# Designing a minibinder for a MarR family regulator

The target is a transcriptional regulator of the MarR family.

Target sequence: MNTDWERNSDVHLQIVLQRAVRKIDGKIGKDFREKGITSSQFSVLDVLYTKGEMRICELIEKVLSTSGNMTVVVKNMEQKGWLYRKSCPKDKRVFLVGLTDEGKKLFENLLPEHRKEIEETYGILSDEERRELIRILKKFKDI

Starting binder sequence: DDDDDRNRAYRRDFIYFSSQLLDVIRNGDPETRREARELAQRLSRAFAAYRRASGEERRRRALELIDVIFAALYFLEEVRSQ

This is the structural model for those sequences.
Amino acid sequence: MNTDWERNSDVHLQIVLQRAVRKIDGKIGKDFREKGITSSQFSVLDVLYTKGEMRICELIEKVLSTSGNMTVVVKNMEQKGWLYRKSCPKDKRVFLVGLTDEGKKLFENLLPEHRKEIEETYGILSDEERRELIRILKKFKDI
Amino acid sequence: DDDDDRNRAYRRDFIYFSSQLLDVIRNGDPETRREARELAQRLSRAFAAYRRASGEERRRRALELIDVIFAALYFLEEVRSQ
């Protein structure tokens, strides 16, 4: 540690970063939460829409939400008709999951406002600031 | 944190599905009891392997555990829909 202000600057950075993340999370996702879609459900829709059918264990690993019971989340979404399941052809003990047509339509209906929330939230940054912030945050990729 | 939440969820699922499979072992017909016993053994081994593991191995064992948890879930749904 070089000086007291540099040590205090690291603590200040942590505080500011945590506050920013909380404010951003409050803004992004507001629309789908008001429509009764949880962040875990939205993440499942997003991953399956983007990447297609996959093993359930792979889906759960890719979903960024850590709250709640993902077993319950997946079961509930299947019961709502948004997900389908099937046995893996290569190993009948393993299950694959994907979006039904209803699940795809649901996600597509949510996307326009979700994208707008993202654009509005990060619209306070210049293009240079956005690129620099991405560069800086990527330093933490492997820690 | 996030890892602690996942560990608690996996433990909760393990306890719940082990209990449900034991009920089937006690009360099911012979063929159903055999499958429930096999699943219970798989679940126990997968959970133990997950708890022992660390680093990248823990990640791999978690994937195997999740596969078995869902196998148990779908088996129990089928049994109860009869």

Nothing here is measured in an assay: the structures and all effects on binding are a model's predictions.

## The binder's first and third helices

What happens when the starting design, our first template, takes the substitutions Asp5Gln and Phe70Tyr? Predicted affinity is far lower, and the template is kept. The binder's Phe70, on helix 3, rests against the target's Ile56, Ile60, Thr71 and Val74, while Asp5, on helix 1, only grazes target Thr66. A hydroxyl may be unwelcome in that largely nonpolar patch, but the candidate cannot be placed reliably, and neither substitution is tested alone.

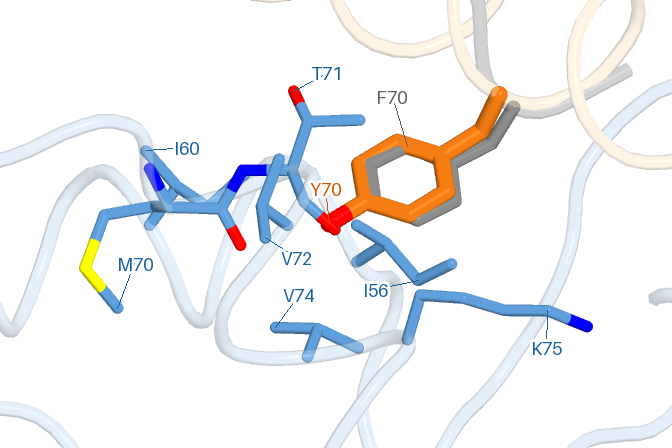
Phe70Tyr near target Ile56, Ile60, Thr71 and Val74, with the old side chain in gray, the new one in orange and target residues in blue. Here and below, any dashes link polar atoms that lie close in one sampled model; the text goes by what most predictions agree on, which may be fewer bonds.

How does the binder respond to Asp5Ile with Tyr74Phe? The modelled interaction is about as strong as before, so the template stays. On helix 3, Phe74 keeps tyrosine's packing against target Ile56, Arg85 and Phe95 but loses the hydrogen bond to target Glu78, suggesting that the ring matters more than the hydroxyl. Position 5 remains marginal, while binder Glu77 now leans on target Lys75 and sits near the like-charged Glu78.

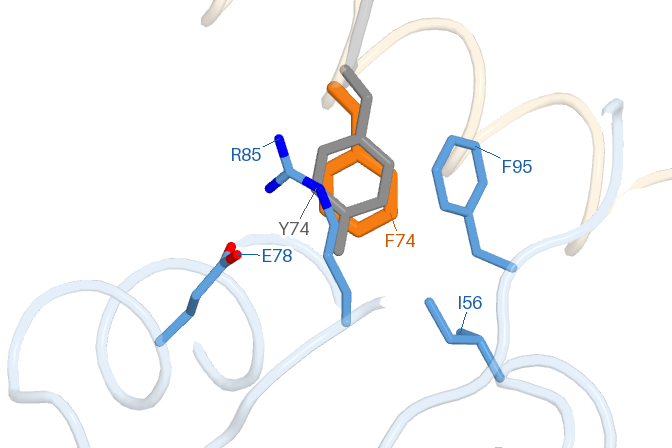
Tyr74Phe beside target Ile56, Glu78, Arg85 and Phe95.

What does removing a helix 1 charge through Asp13Asn do? Predicted affinity hardly moves, and the substitution is not kept. Aspartate's hydrogen bond to target Thr71 gives way to a faint contact, so that bond appears to contribute little.

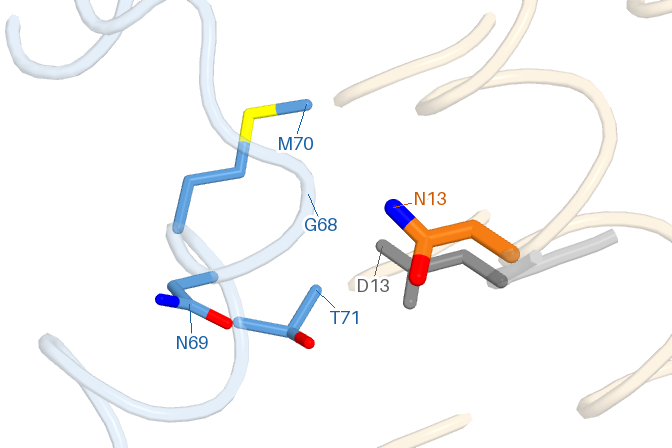
Asp13Asn beside target Gly68, Asn69, Met70 and Thr71.

What about Ile69Asn and Leu73Tyr, both on helix 3? This candidate is predicted to bind much more weakly and is dropped. In the template, both residues brush target Thr71, and Leu73 also brushes target Lys75. Such light contacts do not explain the loss, and the model finds no dependable arrangement for the new complex.

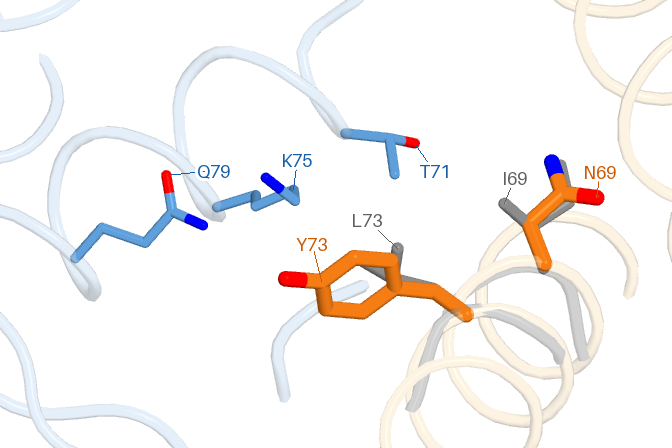
Leu73Tyr and Ile69Asn with target Thr71, Lys75 and Gln79.

How do Phe70His and Ala71Gln fare together? The modelled interaction gets far weaker, leaving the template in place. Histidine is more polar than the phenylalanine that covers target Ile56 and Ile60, and glutamine is bulkier than the alanine just touching target Arg93 and Phe95. Either could be responsible, and the candidate's position is too uncertain to read new contacts.

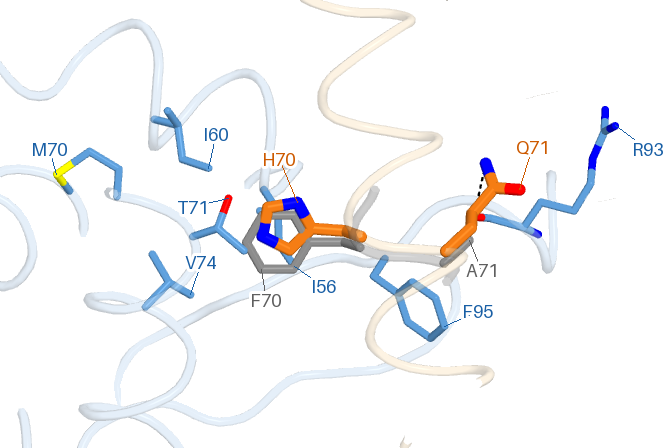
Phe70His and Ala71Gln with target Ile56, Ile60, Val74, Arg93 and Phe95.

What follows from Asp5Ser and Arg12His on helix 1? Predicted binding is essentially unchanged, and neither is adopted. Ser5 skims target Thr66 and Ser67, while His12 gives up arginine's slight contact with target Gly68 and Asn69. Both positions seem peripheral.

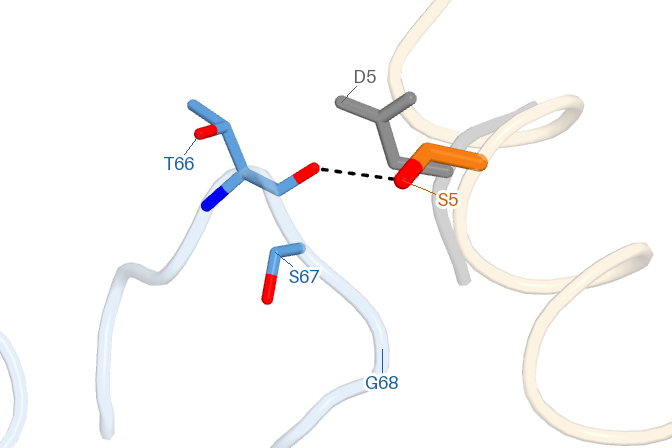
Asp5Ser beside target Thr66, Ser67 and Gly68.

## Around the target's Cys57 and Arg93

What if Arg42Trp on helix 2 is combined with Leu63Met on helix 3? Predicted affinity is higher, and this candidate becomes the template. The binder's Arg42 lies against target Arg93, bringing positive charges together; tryptophan keeps the packing and presumably relieves the repulsion. Met63 retains leucine's contact with target Cys57 and lies against target Glu58 instead of Glu61. Because the substitutions arrive together, neither can claim the gain.

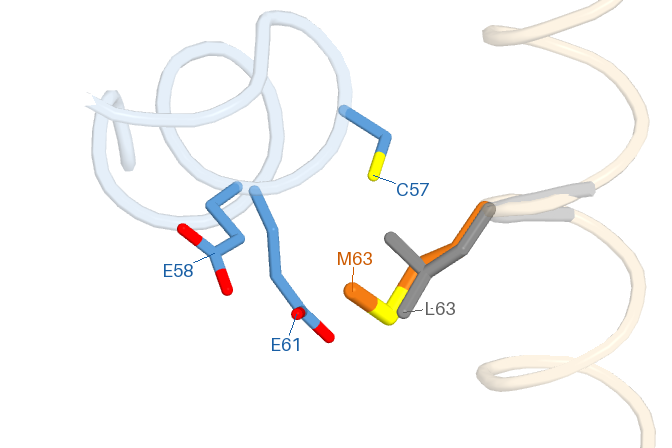
Leu63Met beside target Cys57, Glu58 and Glu61.

## The target's Thr66 loop and neighboring helices

Do Asp5Glu and Ile69Thr make a difference to this template? Predicted affinity stays level, so neither carries forward. Asp5 here rests on target Ser67, whereas glutamate only skims the loop from Thr66 to Gly68. Thr69, like isoleucine, scarcely reaches target Thr71, so a small polar residue seems acceptable there.

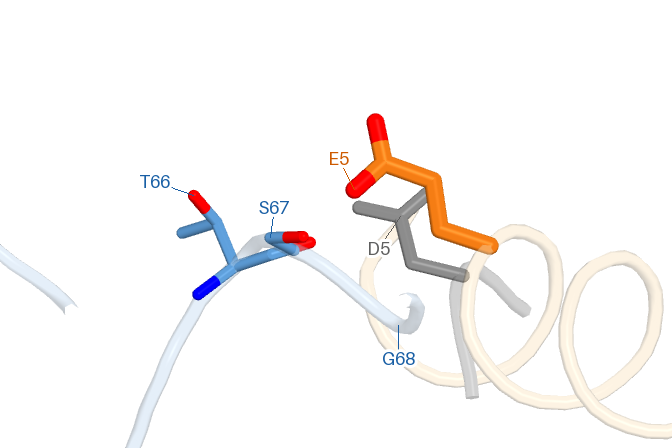
Asp5Glu beside target Thr66, Ser67 and Gly68.

How does Asp13Asn behave in this new background? Again the modelled interaction holds steady, and the template is retained. Aspartate's hydrogen bonds to target Asn69 and Thr71 are replaced by glancing contacts with target Gly68 and Thr71. Such bonds may do little more than repay the cost of taking a charged group out of water.

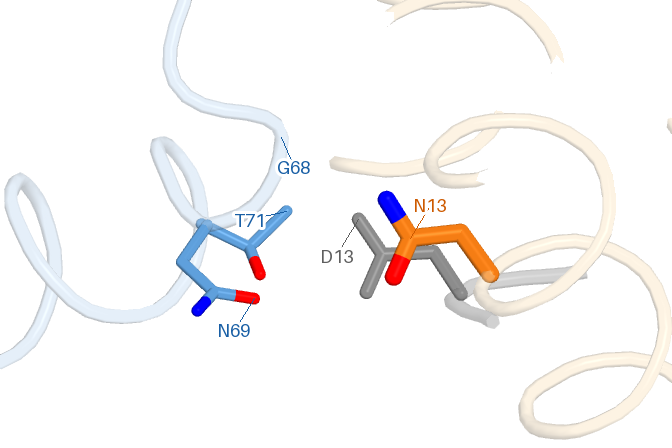
Asp13Asn with target Gly68, Asn69 and Thr71.

What comes of Arg59Ile and Phe70Met on helix 3? Predicted affinity is much lower, and both are discarded. Ile59 loses arginine's salt bridge to target Glu61. Met70 still meets target Ile56 and Thr71 but no longer Ile60 or Val74, as though a flexible chain cannot cover what a flat ring does. The salt bridge from binder Glu77 to target Arg85 also disappears, so several losses may contribute.

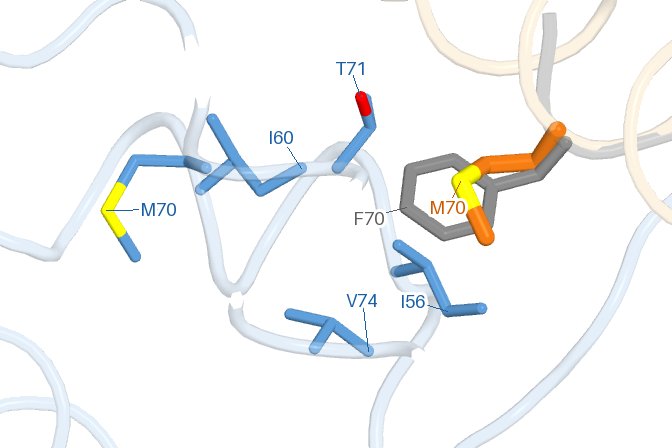
Phe70Met among target Ile56, Ile60, Met70, Thr71 and Val74.

Where does pairing Phe70Tyr with Tyr74Arg lead? The candidate is predicted to bind far more weakly, and the template stands. The original rings share target Ile56 and together span a surface from target Ile60 to Phe95. Adding a hydroxyl and a charge plausibly spoils this nonpolar fit, although no trustworthy complex emerges to show how.

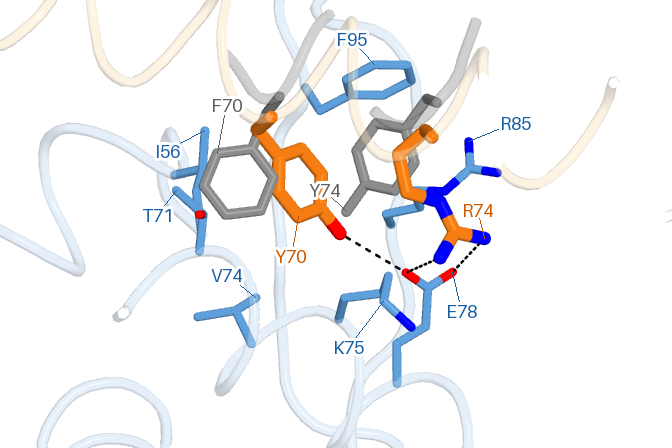
Phe70Tyr and Tyr74Arg with target Ile56, Val74, Glu78, Arg85 and Phe95.

What is the effect of Asp13Thr plus Ile66Gly? The modelled interaction gets much weaker, so the pair is set aside. In the template, Asp13 hydrogen-bonds to target Asn69 and Thr71, and Ile66 on helix 3 nestles against target Ile56, Cys57 and Ile60. Glycine removes that side chain and tends to destabilize helices, making it the likelier cause. Still, threonine is not tested separately, and the candidate has no reliable placement.

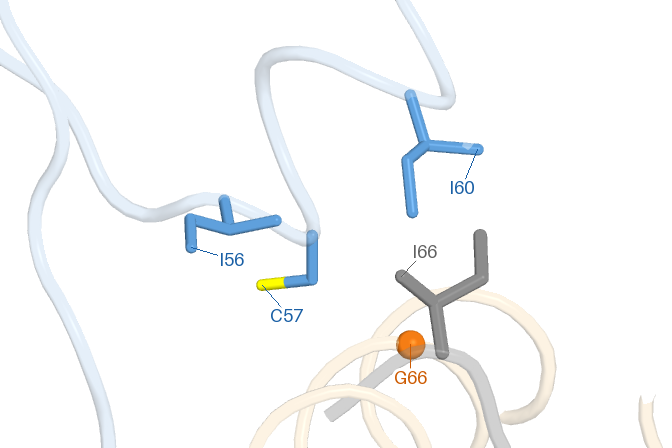
Ile66Gly facing target Ile56, Cys57 and Ile60.

## The target's Phe95 and the binder's third helix

What does Tyr74Trp do on its own? The binder is predicted to bind more tightly, making this the new template. Tryptophan preserves the packing on target Ile56, Arg85 and Phe95 and the hydrogen bond to target Glu78, and it also reaches the target's Val74. Since the earlier phenylalanine candidate loses that bond at no apparent cost, the larger ring's extra coverage is the likely benefit.

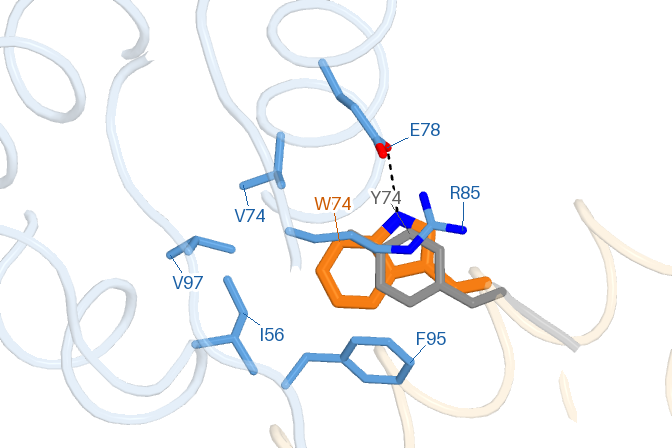
Tyr74Trp among target Ile56, Val74, Glu78, Arg85 and Phe95.

And Val68Ala, on the same helix? Predicted affinity is about the same, and valine stays. Neither side chain makes lasting contact with the target. Elsewhere, binder Asp2 meets target Thr66, binder Arg45 approaches the like-charged target Arg93, and binder Glu77 loses its bridge to target Arg85, with no evident net effect.

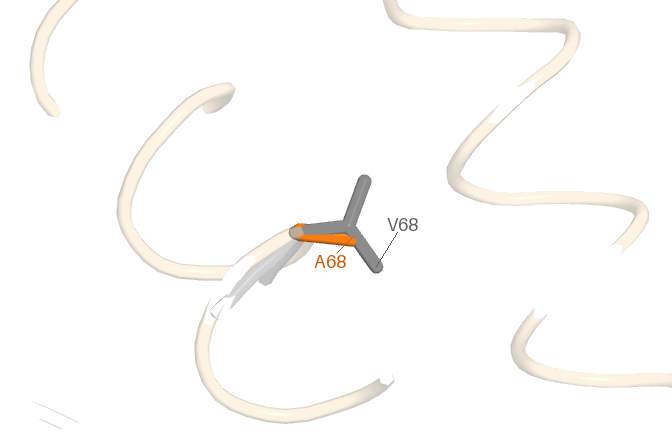
Val68Ala, with no target residue near enough to be drawn.

## Around the target's Met70 and Glu61

How does the template take Asp13His together with Glu77Asp? The modelled interaction gets stronger, and both substitutions enter the template. Asp13 by now only grazes target Thr71, whereas histidine hydrogen-bonds to it and lays its ring against target Gly68, Met70 and Thr71. Along helix 1, Tyr10 gains contact with target Met70, as do Asp2 and Asp5 with target Thr66. On helix 3, the shorter Asp77 pairs with target Lys75 instead of Arg85 and no longer sits close to the target's negative Glu78. Better packing, less repulsion or both could explain the gain.

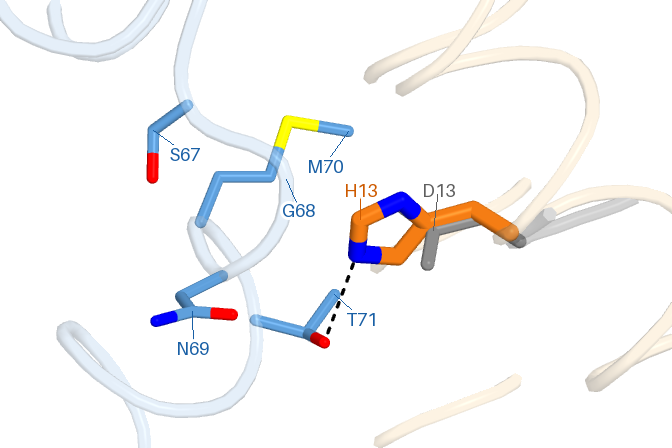
Asp13His beside target Gly68, Asn69, Met70 and Thr71.

What happens with Phe70Trp alone? Predicted affinity is far lower, so phenylalanine remains. Tryptophan keeps contact with target Ile56, Thr71 and Val74 but loses Ile60 and Met70. The binder's Asp5, Tyr10 and His13 also lose their packing on target Thr66, Met70 and Gly68, respectively. The larger ring seems to fit poorly and may disturb how helix 1 sits.

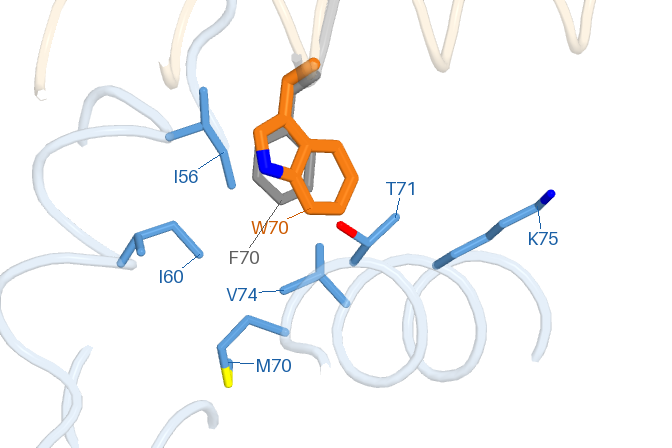
Phe70Trp among target Ile56, Ile60, Met70, Thr71 and Val74.

What do Phe17Val and Met63Lys bring? The candidate is predicted to bind much more weakly and is not kept. On helix 1, valine loses phenylalanine's contact with target Thr71, and the same contacts of Asp5, Tyr10 and His13 vanish again. Lys63 stays on target Cys57 and trades packing on target Glu58 for a salt bridge to Glu61. Neither that bridge nor new packing of binder Ala71 on target Phe95 and binder Trp74 on target Glu78 appears to compensate.

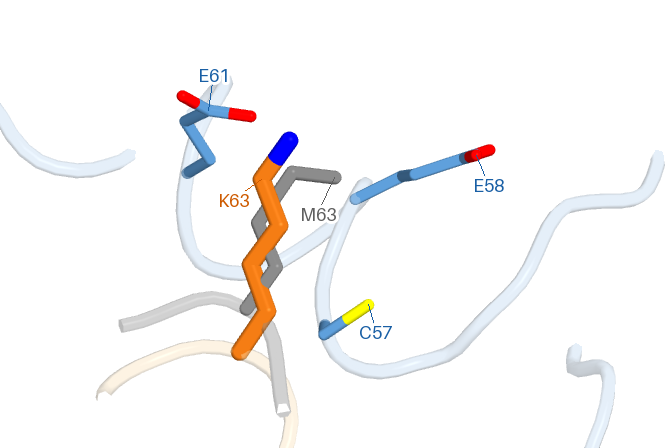
Met63Lys beside target Cys57, Glu58 and Glu61.

Does Ala9Asn on helix 1 shift the prediction? Computed affinity is much as before, and the template is unchanged. Where alanine only skims the loop, asparagine rests on target Ser67 and hydrogen-bonds to the backbone of target Ser65 and Ser67. Binder His13 meanwhile loses contact with target Gly68, which, along with competition from water, may offset the new bonds.

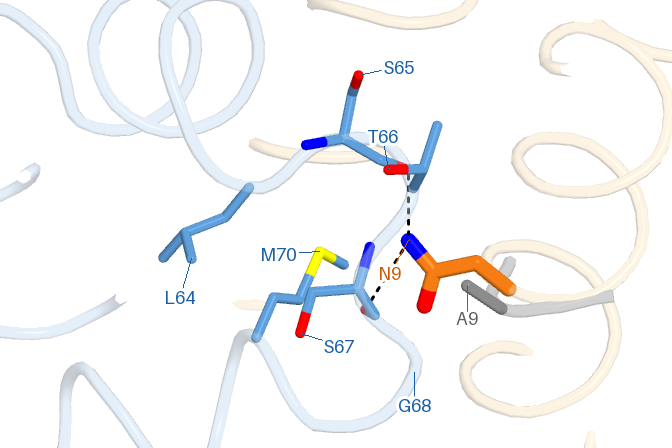
Ala9Asn beside target Ser65, Thr66, Ser67 and Gly68.

What if Phe70Trp comes with Arg59Tyr? The modelled interaction gets far weaker, and the template is kept. Tyr59 still lies against target Glu61, with a hydrogen bond replacing the salt bridge, and Trp70 this time retains all of phenylalanine's partners. Binder Asp67 gains a hydrogen bond to the backbone of target Cys57, and binder Ala71 meets target Phe95. However, binder Arg45 nears target Arg93, and helix 1 loses the packing of Asp2 and Asp5 on target Thr66 and of Tyr10 on target Met70. Both Trp70 candidates thus shed helix 1 contacts, suggesting a shared cause, though Tyr59 may also contribute.

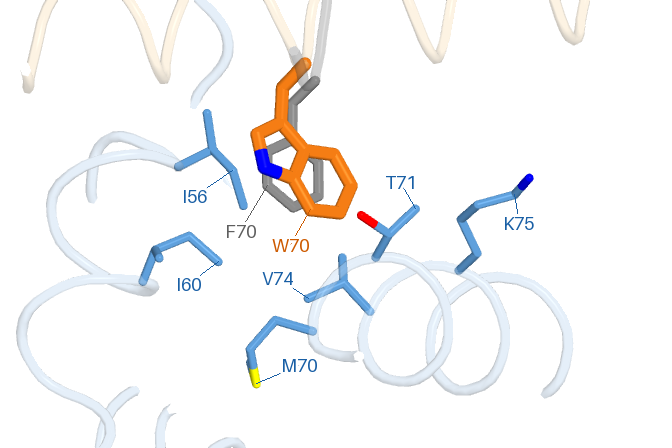
Phe70Trp with target Ile56, Ile60, Met70, Thr71, Val74 and Lys75.

## The whole interface

The best design carries Asp13His, Arg42Trp, Leu63Met, Tyr74Trp and Glu77Asp. Its predicted affinity is far higher than the starting design's, and its interface is modelled with confidence.

Final binder sequence: DDDDDRNRAYRRHFIYFSSQLLDVIRNGDPETRREARELAQWLSRAFAAYRRASGEERRRRAMELIDVIFAALWFLDEVRSQ

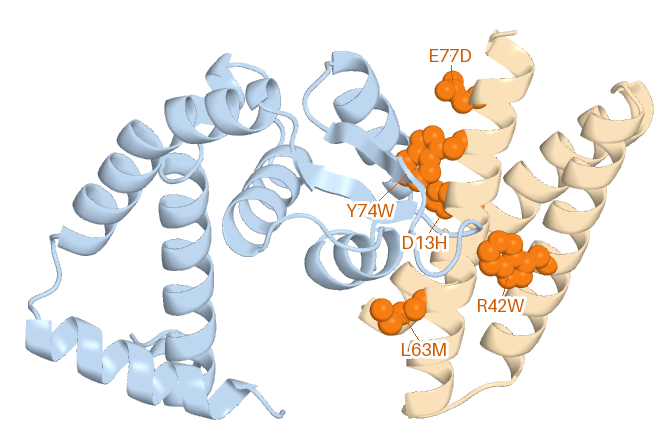
The final complex, with the target in pale blue, the binder in pale orange and side chains that differ from the start as orange spheres.

The predictions favor a nonpolar face on the binder's helix 3, laid over target Ile56, Ile60, Val74 and Phe95. Ring size matters by position, as single substitutions show: tryptophan is preferred at binder position 74, but phenylalanine at 70. Ile66 and Met63 extend this face over target Cys57. Around it, the favored design matches charges, pairing binder Arg59, Asp67 and Asp77 with target Glu61, Arg55 and Lys75, respectively, and placing the neutral Trp42 against target Arg93. On helix 1, it sets the rings of Tyr10, His13 and Phe17 against the patch formed by target Met70 and Thr71.

The predictions argue most consistently against replacing Phe70. Paired substitutions also suggest avoiding glycine at binder position 66, arginine at 74, a small side chain at 17, loss of the charge at 59, and Asn69 together with Tyr73, though none of these is isolated. Binder positions 5, 9, 12 and 68 look tolerant, and extra hydrogen bonds at the rim bring little predicted benefit compared with well-fitted packing.